A nanobody against a putative Se/S carrier protein-like domain

The target was a putative Se/S carrier protein-like domain-containing protein from Carboxydothermus, possibly just one domain of it: MRELVFLTFPSIHHLLQLEDILKEKSFKFQMIPLPREIRSDCGTCLLIEKEATENILTLAQKQGIPVEGVYPVTDEKKIRFYQKLFSLM

The binder was a nanobody that began as: QVQLVESGGGLVQAGGSLRLSCAASGYSVSDYNSGWYRQAPGKERELVAGIYAGSGWTYYADSVKGRFTISRDNAKNTVYLQMNSLKPEDTAVYYCAAGRFFTPENAYWGQGTQVTVSS

The site combined a helix spanning Thr53 to Gln61, a strand from Glu68 to Pro72, and loops bearing Pro10, Asp41, Pro66 and Val67. The nanobody's CDR2 lay across helix and strand, while its CDR3 reached the loops. Numbering ran sequentially along each chain, without an antibody scheme. Every structure and binding outcome here was computed, and none was measured.

Each design changed the parent sequence, meaning the best binder up to that point. The first combined Arg100→Tyr and Phe102→Asn in CDR3, and predicted affinity decreased. Arg100 had formed salt bridges with the target's Asp41 and Glu68, whereas tyrosine packed against Pro10, Pro66 and Glu68. Position 102 only grazed the target's Gln61 either way. Losing the charge pairing plausibly hurt, though neither change was tested alone.

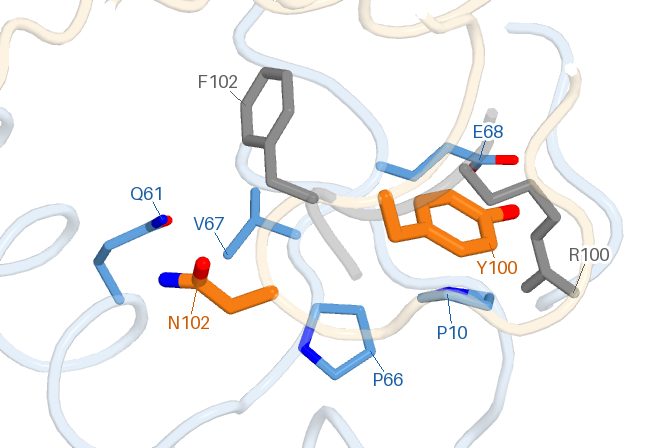
Arg100→Tyr and Phe102→Asn near the target's Pro10, Gln61 and Glu68, with the old binder overlaid on the new pose, old side chains gray, new ones orange and target residues blue. Here and below, any dashes link polar atoms that lie close in one sampled model; the description keeps to bonds found in a majority of the models.

With Trp57→Phe in CDR2, binding was expected to stay level. Tryptophan had spread over the target's Val5, Lys50, Thr53, Val70 and Pro72. The smaller ring kept Thr53 and Val70 and added Leu57, apparently an even trade. The parent sequence stood.

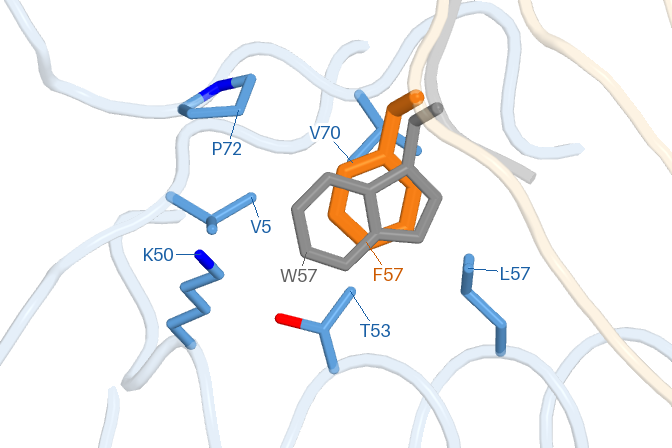
Trp57→Phe among the target's Thr53, Leu57, Val70 and Pro72.

One would expect the next design, Tyr52→Phe in CDR2, to bind more tightly. Both rings lay against the target's Leu57 and Val67 through Val70, and the binder's Thr103 now touched Pro66. Perhaps the hydroxyl had been costly to bury on this largely nonpolar patch. This became the parent sequence.

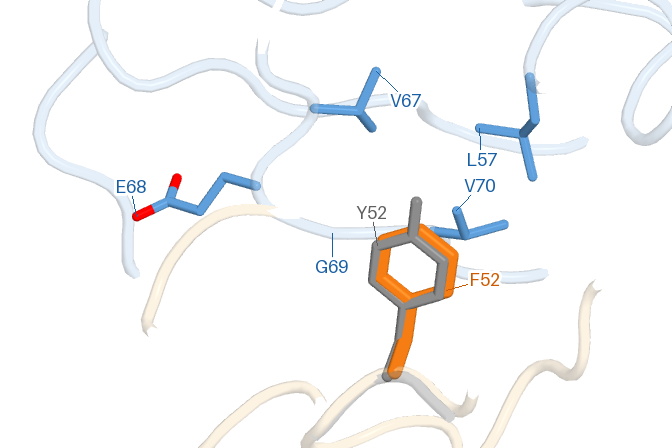
Tyr52→Phe against the target's Leu57 and Val67 through Val70.

Phe52→Trp with Phe101→Trp performed far worse in the prediction. Trp52 gained a hydrogen bond to the backbone of the target's Val67, but both positions lost contact with Glu68, and the binder shifted. Together, the larger rings may have been too bulky.

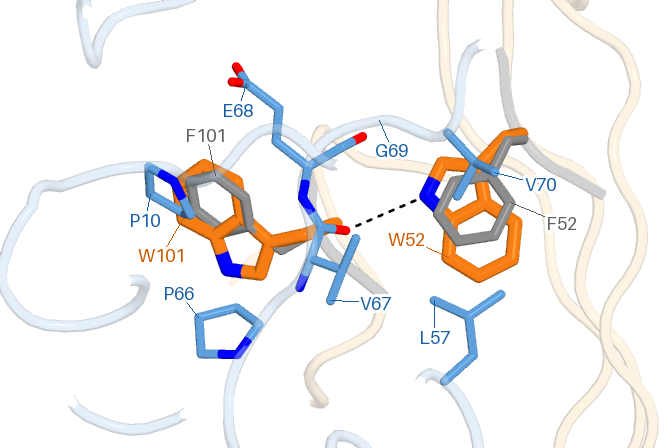
Phe52→Trp and Phe101→Trp beside the target's Pro10, Pro66, Val67 and Glu68.

For Trp57→Tyr with Phe101→Tyr, computed affinity increased. Tyr57 traded tryptophan's broad footprint for the target's Thr53, Leu57 and Val70. Tyr101 kept the packing on Pro10, Pro66 and Glu68 and added a hydrogen bond to Asp41. A hydroxyl suits a carboxylate partner, although the credit could not be divided between the changes. Both entered the parent sequence.

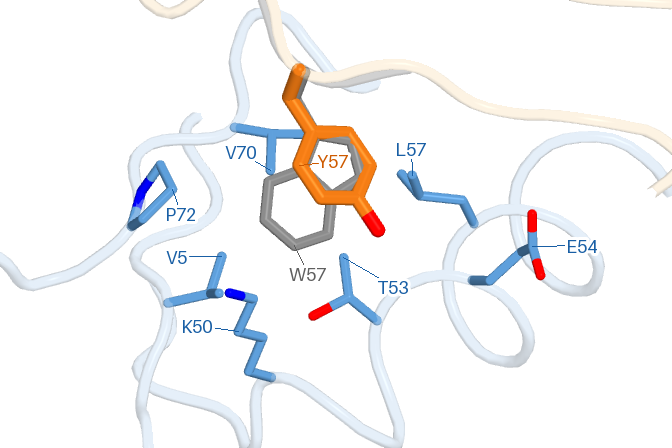
Trp57→Tyr near the target's Thr53, Leu57 and Val70.

With Tyr57→Met, binding was expected to fall steeply. Methionine kept the target's Val70 and reached Val5 and Pro72, but left Thr53 and Leu57 on the helix. A flexible chain seemed a poor substitute for a ring spanning helix and strand.

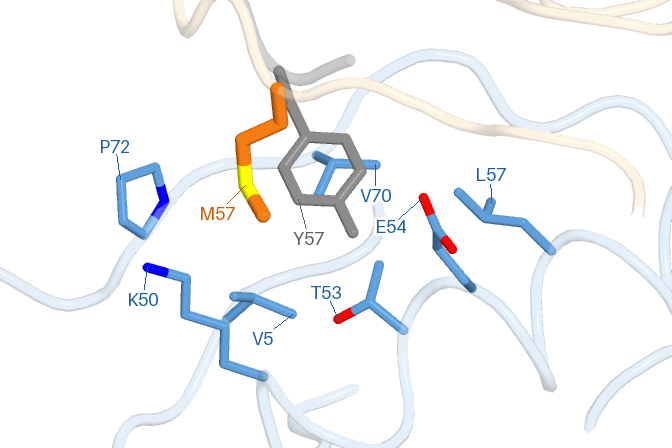
Tyr57→Met among the target's Val5, Thr53, Val70 and Pro72.

Ser55→Asn in CDR2 with Gly99→Asn in CDR3 was predicted to bind more tightly. Like serine, Asn55 hydrogen-bonded to the backbone of the target's Val70 and packed against Tyr71, while position 99 still made no lasting contact. Elsewhere, the binder's Tyr57 moved from Leu57 to Pro72 and its Phe102 settled against Gln61, while its Asn33 and Tyr59 lost contacts with Glu68 and Thr58, respectively. The gain may have been indirect, and both changes joined the parent sequence.

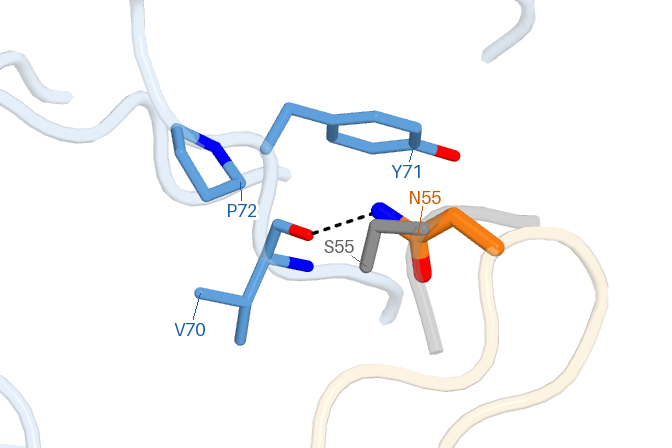
Ser55→Asn beside the target's Val70, Tyr71 and Pro72.

Tyr101→Ala with Phe102→Ala fared far worse in the model, which could no longer place the binder reliably. Tyr101 had engaged the target's loops, and Phe102 had packed against Leu57, Gln61 and Val67, pairing backbones with Val67. Methyl groups presumably could not replace so much surface.

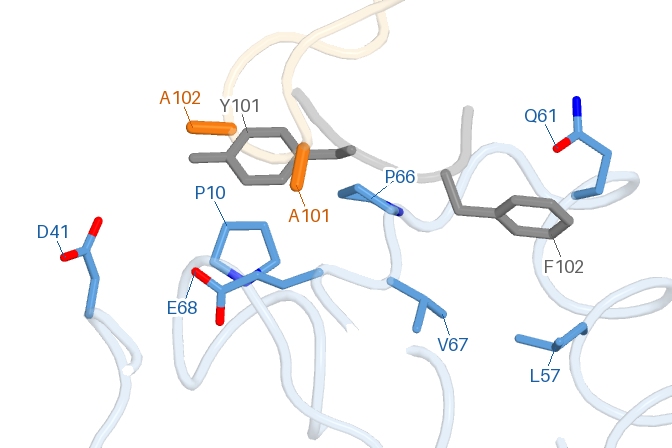
Tyr101→Ala and Phe102→Ala with the target's Asp41, Gln61, Pro66 and Val67.

For Tyr57→Arg, predicted affinity dropped sharply, and no convincing arrangement emerged. Tyrosine had covered the target's Thr53, Val70 and Pro72, a mostly nonpolar surface that probably offered little to a flexible, charged side chain.

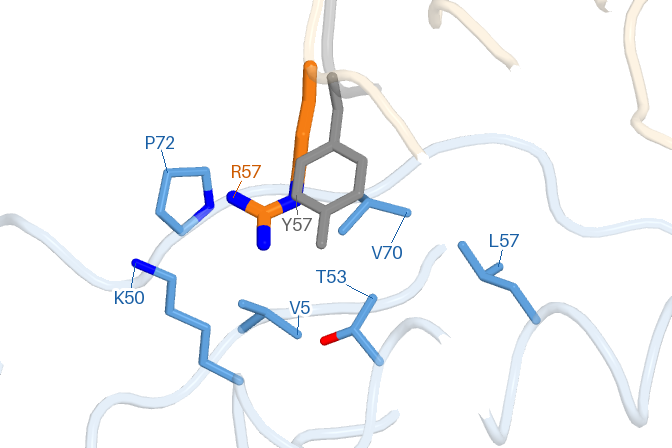
Tyr57→Arg with the target's Thr53, Val70 and Pro72.

With Tyr57→Phe, binding was expected to decrease greatly. The ring kept the target's Thr53 and Val70 but lost Pro72, while the binder's Tyr59 regained Thr58 and its Asp62 moved away from the like-charged Glu54. These small shifts did not explain so large a drop. Phenylalanine had matched tryptophan earlier, but that was in a different parent sequence.

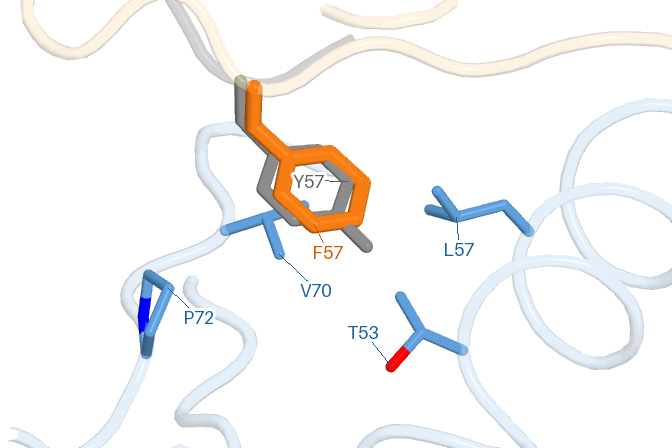
Tyr57→Phe near the target's Thr53, Val70 and Pro72.

One would expect Phe52→Trp with Tyr101→Leu to bind far more weakly, and the complex itself became uncertain. Leucine could not supply tyrosine's hydrogen bond to the target's Asp41, and tryptophan may have crowded the strand around Gly69, where phenylalanine had lain.

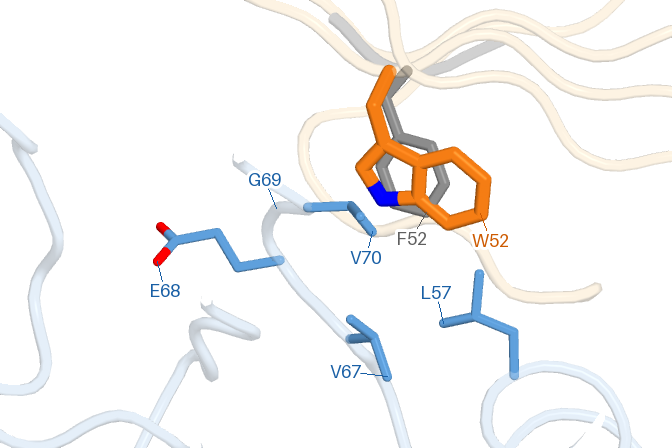
Phe52→Trp with the target's Leu57 and Val67 through Val70.

Tyr57→Ile with Thr103→Gln also performed far worse in the prediction, leaving no dependable model of the complex. The pair removed the ring over the target's Val70 and Pro72 and lengthened the small CDR3 residue touching Pro66. Either could have disturbed the fit.

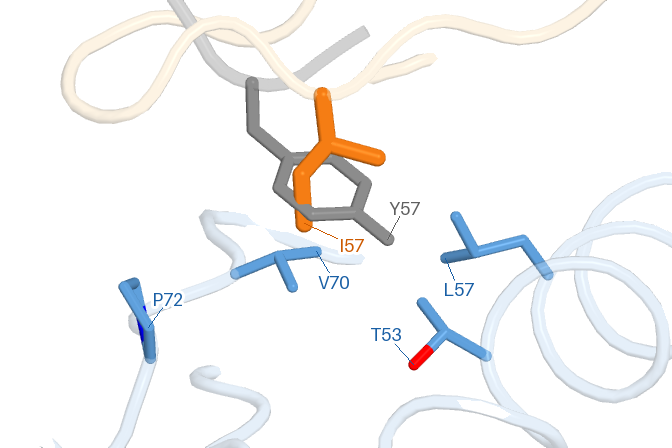
Tyr57→Ile with the target's Thr53, Val70 and Pro72.

For Tyr101→Gln with Thr103→Val, computed affinity decreased greatly. Valine extended its reach from the target's Pro66 to Gly64 and Ile65. Glutamine still touched Pro10 and Pro66, but lost the Glu68 packing and the Asp41 hydrogen bond. The extra nonpolar contact apparently could not compensate.

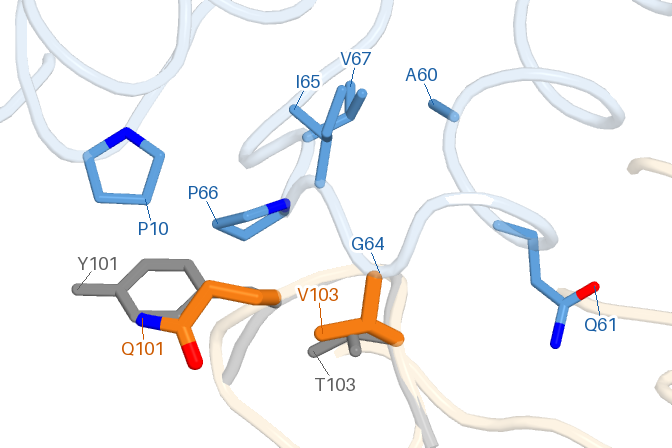
Tyr101→Gln and Thr103→Val near the target's Pro10, Gly64, Ile65 and Pro66.

With Tyr57→Ser and Phe102→Gln, binding was expected to weaken severely, and the binder's placement was unresolved. Polar side chains replaced the rings that had covered the target's Val70 and Pro72 at one spot and Leu57 and Val67 at another, likely sacrificing hydrophobic packing at both.

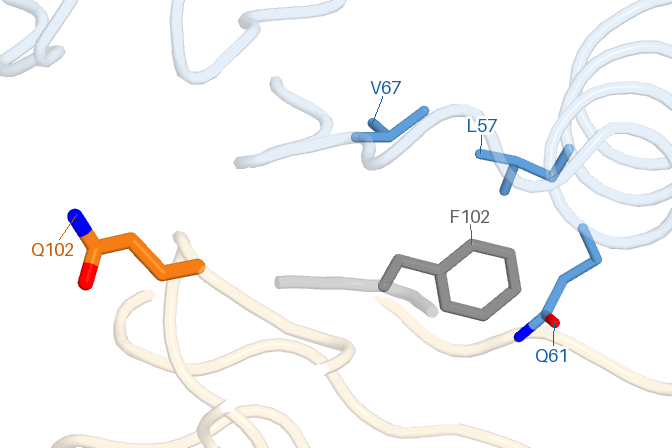
Phe102→Gln overlaid on the earlier pose, beside the target's Leu57, Gln61 and Val67.

Phe52→His with Tyr101→Lys was predicted to bind far more weakly, again without a trustworthy structure. Histidine offered a more polar ring to the target's Leu57 and Val70. Lysine might in principle have paired with Asp41, but it lacked the flat face that tyrosine had presented to Pro10 and Pro66.

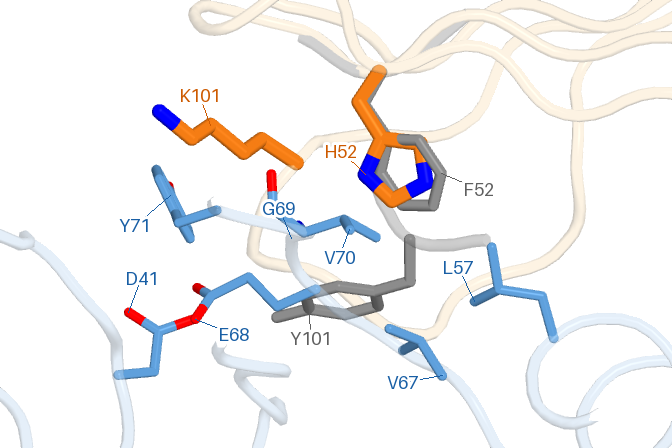
Phe52→His and Tyr101→Lys overlaid on the earlier pose, near the target's Asp41, Leu57 and Val70.

Asn55→Gly with Pro104→Arg in CDR3 did far worse in the model. Glycine lost the hydrogen bond to the target's Val70 and only brushed Tyr71. Proline had grazed Gln61, and arginine found no stable partner. The binder's Tyr57 also slid from Pro72 back to Leu57. Removing asparagine and proline may have loosened both loops.

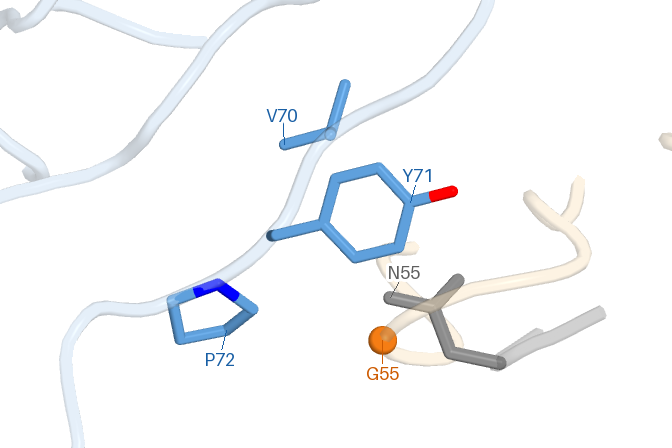
Asn55→Gly beside the target's Val70, Tyr71 and Pro72.

The best design overall carried Tyr52→Phe, Ser55→Asn, Trp57→Tyr, Gly99→Asn and Phe101→Tyr. It was predicted to bind far better than the starting nanobody, with a confidently modelled interface.

Its sequence was: QVQLVESGGGLVQAGGSLRLSCAASGYSVSDYNSGWYRQAPGKERELVAGIFAGNGYTYYADSVKGRFTISRDNAKNTVYLQMNSLKPEDTAVYYCAANRYFTPENAYWGQGTQVTVSS

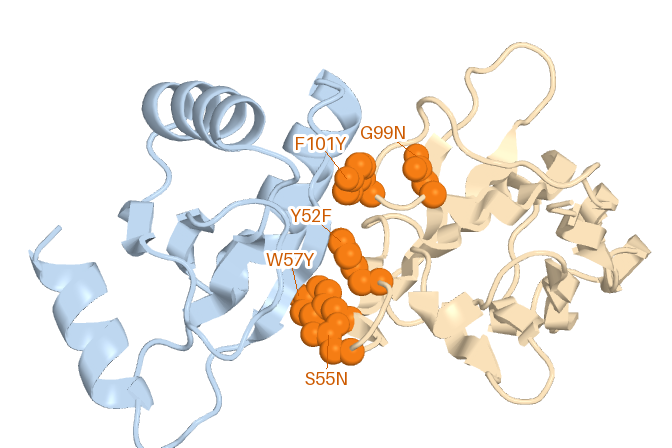
The final complex, with the target pale blue, the binder pale orange and the side chains changed from the start as orange spheres.

What the predictions favored against this target was a set of medium-sized aromatic rings with well-placed hydrogen bonds. In CDR2, that meant Phe52 against the target's Leu57 and strand, Asn55 bonded to the Val70 backbone, and Tyr57 over Thr53, Val70 and Pro72. In CDR3, it meant Tyr101 covering the target's Pro10 and Pro66 while bonding to Asp41, and Phe102 against Leu57, Gln61 and Val67. Around these, the binder's Tyr37, Leu47 and Tyr59 held the helix, and its Lys65 formed a salt bridge with Glu54.

The predictions disfavored replacing Tyr57 with methionine, arginine or even phenylalanine. They also disfavored designs that put tryptophan at binder position 52, removed the ring at 101 or 102, or gave up Arg100 or Asn55, though those lessons came from paired changes and were less certain.